Fitting a nanobody to a bleomycin resistance family protein

A surface of beta strands and loops poses a mixed chemical problem. At this site on a bacterial bleomycin resistance family protein, greasy side chains lie among hydroxyls, charges and exposed backbone, and a binder must cover them without leaving polar groups short of partners.

Target sequence: MTKLTGITTELMVDDMEKSIDFYREVLGFKIILSEPKSDPFFVILQNGKVDLMLYQRKQFAEEIPSFKKIPVGGSIALYIGVENITSFFDDIKSKVKIIQPLHKTGYGSVEFSCEDYNGYLLMFHEGN

Starting nanobody sequence: EVQLVESGGGLVQAGGSLRLSCVASGITSGLDLAAWYRQPPGNERDWVATIYKTRTSYADSVKGRFTVSRDNAKNTLYLQMNSLEPEDTATYYCWDLVLGIWGQGTLVTVSS

Residues are numbered sequentially along each chain, not by an antibody scheme, and CDR1, CDR2 and CDR3 are the binder's variable loops. All structures and binding outcomes here are computed predictions, not measurements. Each mutant is made from the best design so far and compared with it.

Problem 1. Binder Val98, in CDR3, rests on target Gly6 and forms a backbone-to-backbone hydrogen bond with target Ile7. Is the valine 98 to asparagine mutant predicted to bind more strongly?

Solution. Yes, it is predicted to bind more strongly, and the swap is kept. Asn98 stays against Gly6 and trades the Ile7 bond for one to target Thr8, while binder Leu33 shifts from target Ile44 to Thr8. An amide probably suits this polar spot better than valine's methyl groups.

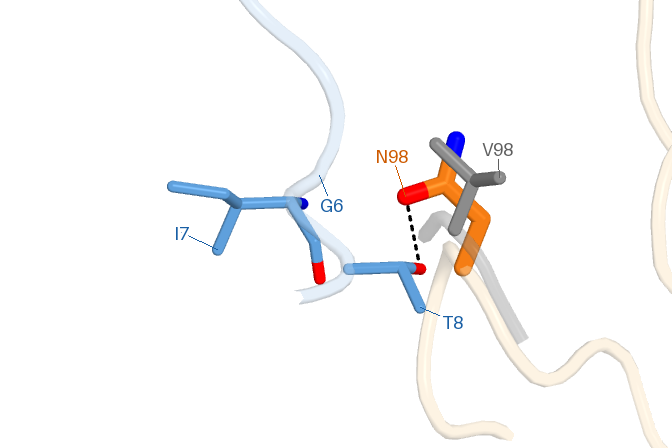
Valine 98 to asparagine near target Gly6, Ile7 and Thr8, with the old side chain gray, the new one orange and the target blue. These views use one predicted model apiece and draw its polar contacts as dashes; the text goes by what most predictions agree on, which may be fewer bonds.

Problem 2. Binder Leu97, in CDR3, touches target Ile32 and Asp51. Does leucine 97 to valine leave binding intact?

Solution. No, it impairs predicted binding, so Leu97 stays. The mutant cannot be placed reliably, but valine may be too short to reach the same neighbors.

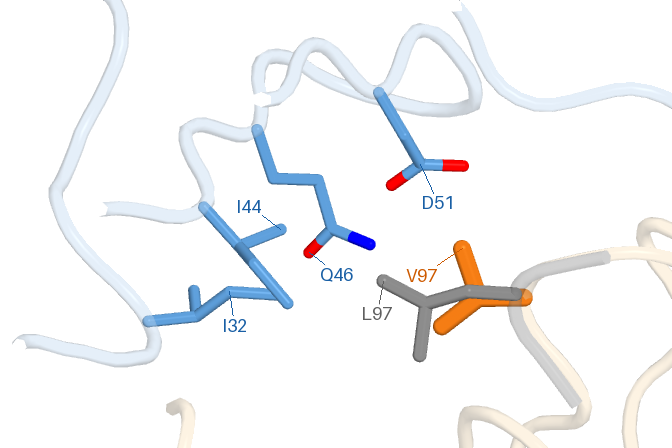
Leucine 97 to valine, with target Ile32, Ile44, Gln46 and Asp51.

Problem 3. Binder Leu33, in CDR1, meets target Thr8 and Met53, while Leu99, in CDR3, meets target Thr5. Is binding better after leucine 33 to tyrosine and leucine 99 to methionine, or not?

Solution. It is not. Predicted binding is far worse, with no dependable arrangement of the complex, and both swaps are dropped. Tyrosine's ring may crowd the interface, though either swap could be responsible.

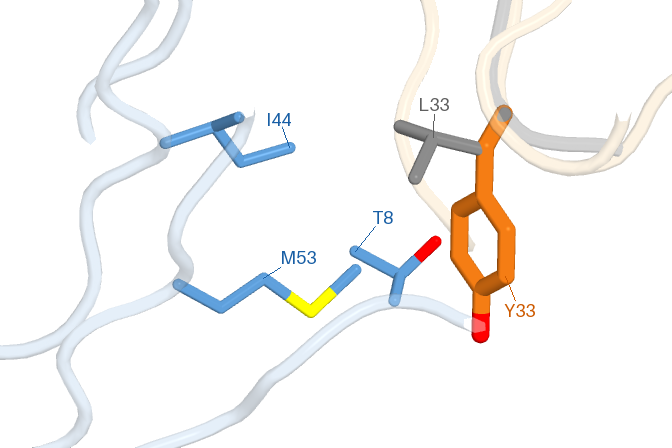
Leucine 33 to tyrosine, laid onto the earlier design's pose beside target Thr8, Ile44 and Met53.

Problem 4. In the binder's CDR1, Ile27 touches target Thr5, and Leu33 touches target Thr8 and Met53. Does isoleucine 27 to glutamine with leucine 33 to tryptophan hurt binding?

Solution. Yes, it greatly hurts modelled binding, and neither swap is kept. No trustworthy pose emerges. Extra bulk at 33 and a lost nonpolar contact at 27 are both plausible causes.

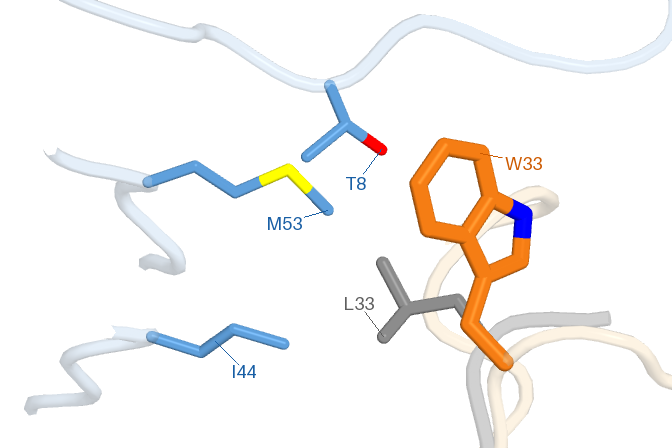
Leucine 33 to tryptophan, with target Thr8, Ile44 and Met53.

Problem 5. Binder Leu33 lies against target Thr8 and Met53, and binder Asn98 touches target Gly6 and hydrogen-bonds to Thr8. If we change leucine 33 to valine and asparagine 98 to isoleucine, do we lose affinity?

Solution. Yes, predicted affinity falls sharply, and the pair is discarded. The new contacts are uncertain. Isoleucine's side chain cannot hydrogen-bond and valine has less reach than leucine, so both may contribute.

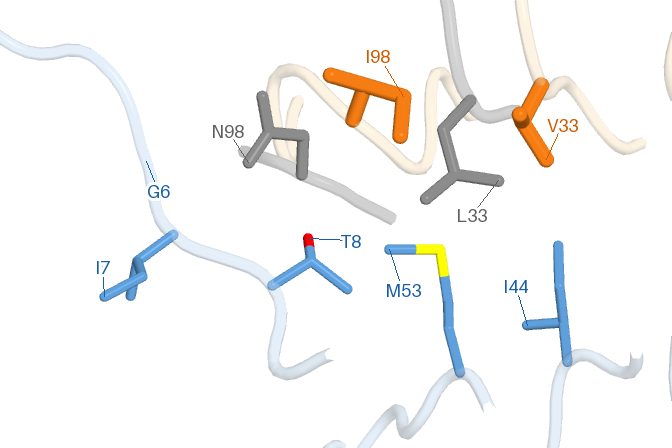
Asparagine 98 to isoleucine and leucine 33 to valine, with target Gly6, Ile7, Thr8, Ile44 and Met53.

Problem 6. Binder Arg55, in CDR2, lies along target Leu33 and Glu35, and binder Leu97 meets target Ile32 and Asp51. What do arginine 55 to asparagine and leucine 97 to alanine mean for target engagement?

Solution. Much weaker engagement is predicted, so neither is carried forward. The binder finds no convincing position, perhaps because shortening both side chains removes packing in two places.

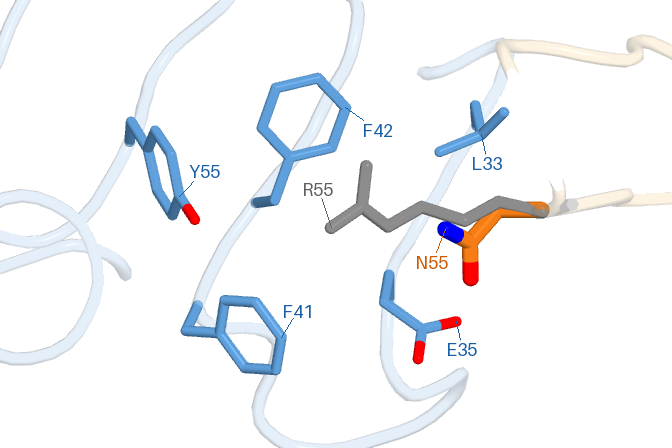
Arginine 55 to asparagine, laid onto the earlier design's pose near target Leu33, Glu35 and Phe42.

Problem 7. Binder Asn98 sits on target Gly6 and hydrogen-bonds to target Thr8. Is the asparagine 98 to serine mutant predicted to bind more strongly?

Solution. No, it is predicted to bind more weakly, and Asn98 remains. The pose is unresolved, but serine, although polar, may be too short to replace the amide.

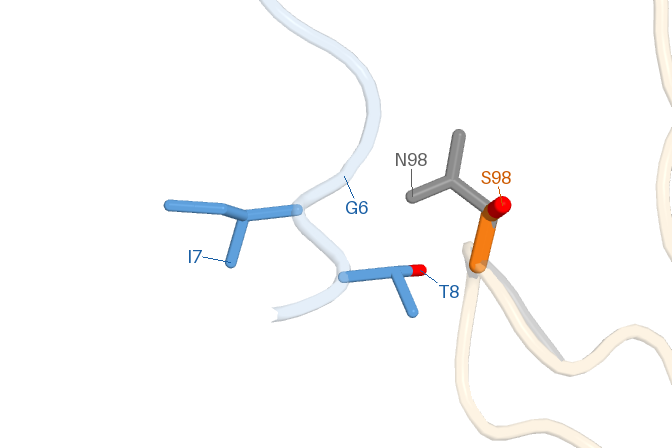
Asparagine 98 to serine, with target Gly6, Ile7 and Thr8.

Problem 8. Binder Leu99 leans on target Thr5. Does leucine 99 to threonine leave binding intact?

Solution. No, it severely impairs computed binding, and Leu99 stays. There is no reliable structure to inspect, but a smaller, more polar side chain plausibly covers Thr5 less well.

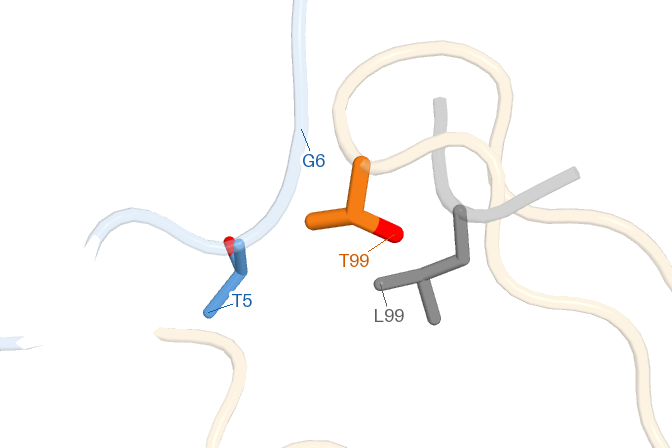
Leucine 99 to threonine, with target Thr5 and Gly6.

Problem 9. Binder Arg55 contacts target Leu33 and Glu35. Is binding better after arginine 55 to methionine, or not?

Solution. Yes, predicted binding is far better, and this becomes the best design so far. Met55 keeps both contacts and adds target Phe42. Despite the acidic Glu35, this patch seems to prefer an uncharged, greasy partner to arginine, whose charge is costly to remove from water.

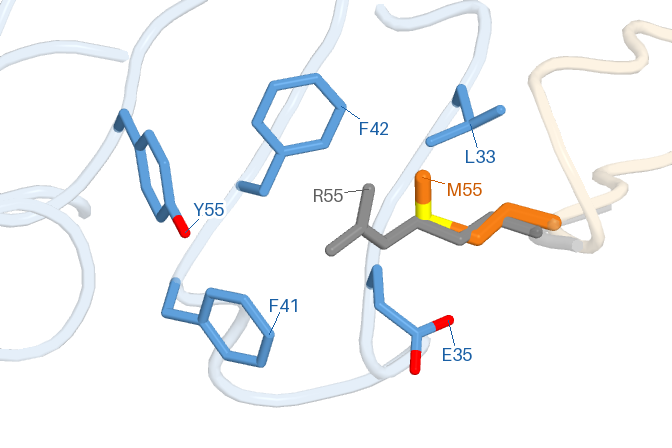
Arginine 55 to methionine, with target Leu33, Glu35 and Phe42.

Problem 10. Binder Thr56, in CDR2, has no consistent contact with the target. Does threonine 56 to glutamine hurt binding?

Solution. No, predicted binding is essentially unchanged, and Thr56 is retained. Gln56 gains a backbone hydrogen bond with target Lys37, which may be worth little more than the bonds to water it replaces.

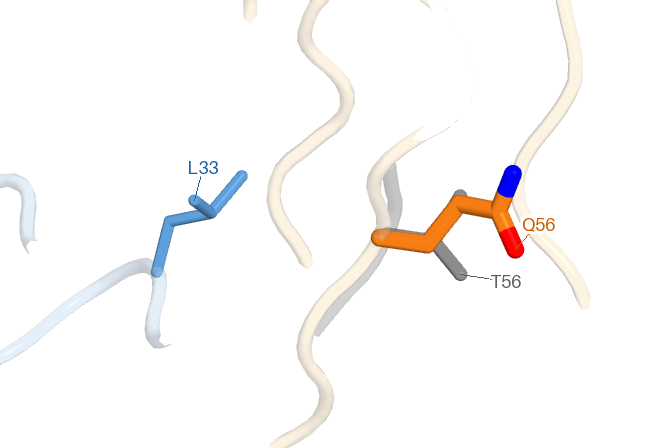
Threonine 56 to glutamine, with target Leu33.

Problem 11. Binder Tyr52, in CDR2, presses on target Phe42, Ile44 and Met53, while Gly100, in CDR3, has no regular partner. If we change tyrosine 52 to phenylalanine and glycine 100 to lysine, do we lose affinity?

Solution. No, we gain predicted affinity, and both swaps are kept. Phe52 holds the ring's contacts and adds target Leu33, while Lys100 forms a salt bridge with target Asp51. Removing a hydroxyl from a greasy patch and pairing opposite charges could each help, and this mutant cannot separate them.

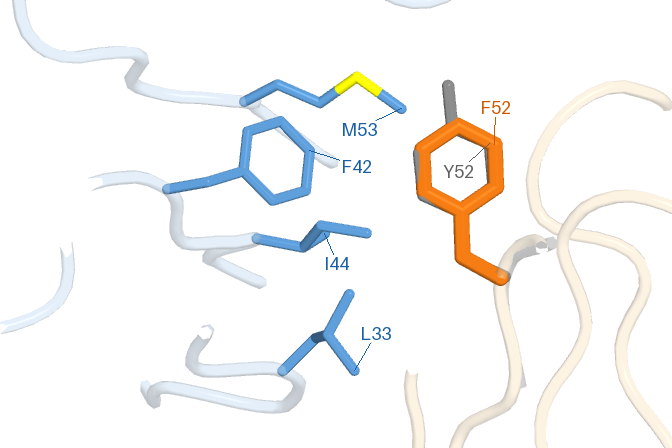
Tyrosine 52 to phenylalanine, with target Leu33, Phe42, Ile44 and Met53.

Problem 12. Binder Met55 touches target Leu33, Glu35 and Phe42. What is the consequence of methionine 55 to leucine for target engagement?

Solution. Essentially no change is predicted, so Met55 stays. Leu55 keeps the first two contacts but loses Phe42, suggesting that nonpolar character matters more than that particular contact.

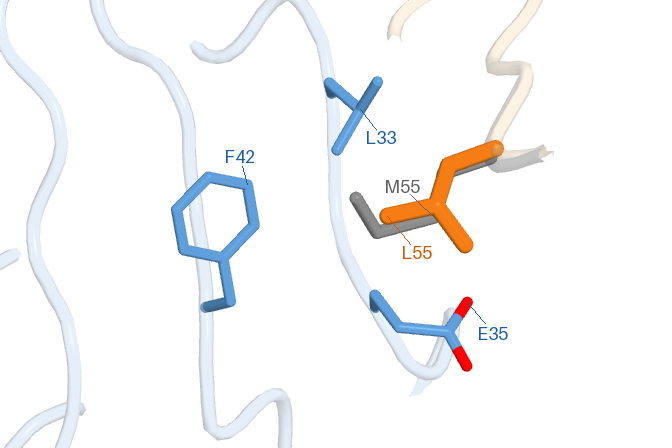
Methionine 55 to leucine, with target Leu33, Glu35 and Phe42.

Problem 13. Binder Phe52 spans target Leu33, Phe42, Ile44 and Met53, and binder Asn98 engages target Gly6 and Thr8. Is a mutant with phenylalanine 52 to isoleucine and asparagine 98 to serine predicted to bind more strongly?

Solution. No, it is predicted to bind far more weakly and is set aside. Ile52 reaches only target Leu33 and Ile44, and Ser98 merely grazes target Thr5 through Thr8, although binder Leu97 picks up Ile44. Serine was already unfavorable alone, and losing the ring's broad surface probably adds to the cost.

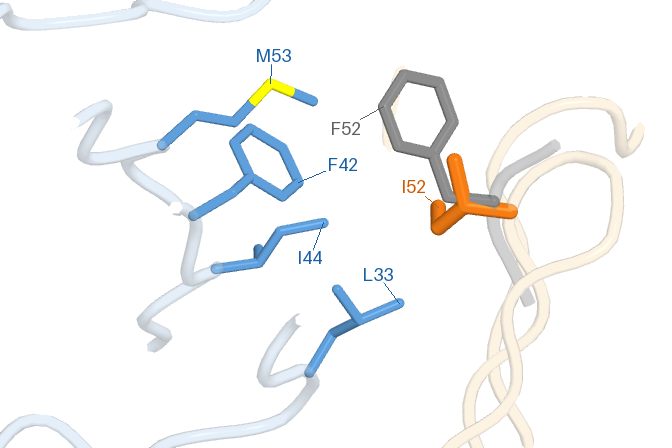
Phenylalanine 52 to isoleucine, with target Leu33, Phe42, Ile44 and Met53.

Problem 14. Binder Ser57, in CDR2, touches target Leu33 and hydrogen-bonds to the backbone of target Ser34. Does serine 57 to tryptophan leave binding intact?

Solution. No, it impairs modelled binding, and Ser57 remains. Trp57 spreads over target Ile32, Leu33, Ser34 and Lys37 but loses the hydrogen bond. The wider contact apparently fails to repay that loss.

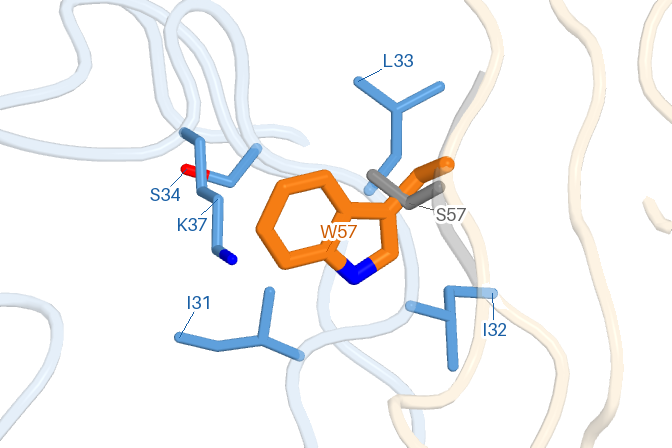
Serine 57 to tryptophan, with target Ile32, Leu33, Ser34 and Lys37.

Problem 15. Binder Met55 rests against target Leu33, Glu35 and Phe42. Is binding better after methionine 55 to asparagine, or not?

Solution. It is not. Predicted binding is worse, and Met55 stays. Asn55 touches target Leu33 and Glu35, and elsewhere the binder's own Leu33 regains target Ile44. Leucine at 55 had the same two partners without penalty, so asparagine's polarity is the likely drawback.

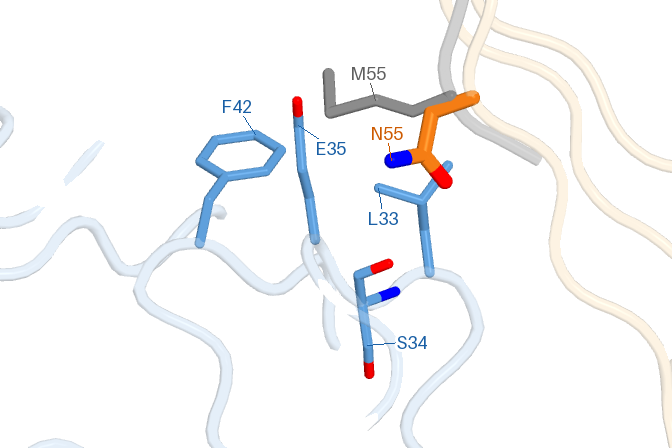
Methionine 55 to asparagine, with target Leu33, Ser34, Glu35 and Phe42.

Problem 16. Binder Thr50, in CDR2, hydrogen-bonds to the backbone of target Ile32 and touches target Leu33. Does threonine 50 to leucine hurt binding?

Solution. Yes, it badly hurts predicted binding, and the swap is dropped. Leu50 contacts target Ile32, Leu33 and Ile44, but the hydrogen bond disappears, as does the one from binder Ser57 to target Ser34. The larger, nonpolar side chain probably leaves this stretch of backbone without its polar partners.

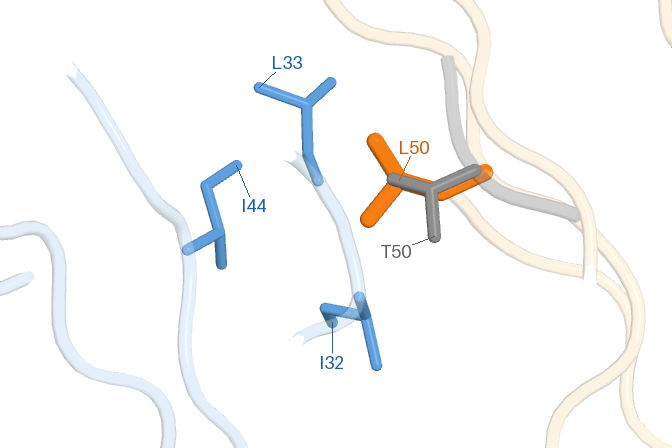
Threonine 50 to leucine, with target Ile32, Leu33 and Ile44.

The best design overall is the mutant from Problem 11, predicted to bind far better than the start, with a confidently modelled interface. It carries valine 98 to asparagine, arginine 55 to methionine, tyrosine 52 to phenylalanine and glycine 100 to lysine.

Final sequence: EVQLVESGGGLVQAGGSLRLSCVASGITSGLDLAAWYRQPPGNERDWVATIFKTMTSYADSVKGRFTVSRDNAKNTLYLQMNSLEPEDTATYYCWDLNLKIWGQGTLVTVSS

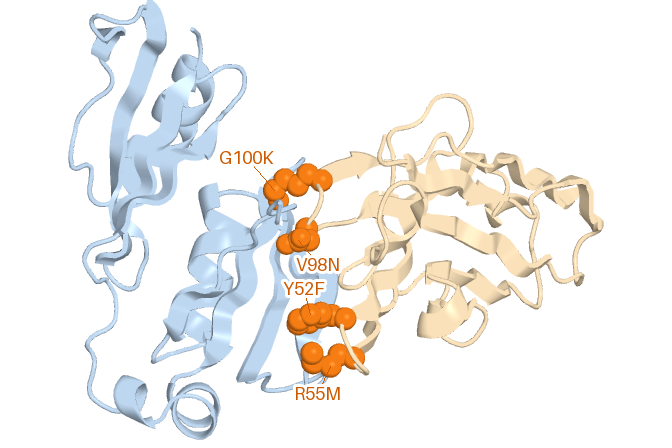
The whole final complex, with the target pale blue, the binder pale orange and side chains that differ from the start as orange spheres.

The predictions favor nonpolar cover for target Leu33, Phe42, Ile44 and Met53, supplied by an aromatic ring at binder position 52 and methionine or leucine at 55. Alongside, they favor small hydroxyl side chains at binder positions 50 and 57, which bond to the target's backbone. In the binder's framework, Tyr37 bonds to target Gln46 and Trp47 rests on target Ile32, though neither is varied here.

In CDR3, the predictions favor leucines at 97 and 99, flanking an asparagine that reaches target Thr8. Lysine at 100, opposite target Asp51, may help, and leucine is the safest choice at binder position 33, but both positions change only in paired swaps. The modelled results argue against shortening residues 97 to 99, placing arginine or asparagine at 55, and trading the hydrogen bonds at 50 and 57 for greasy bulk.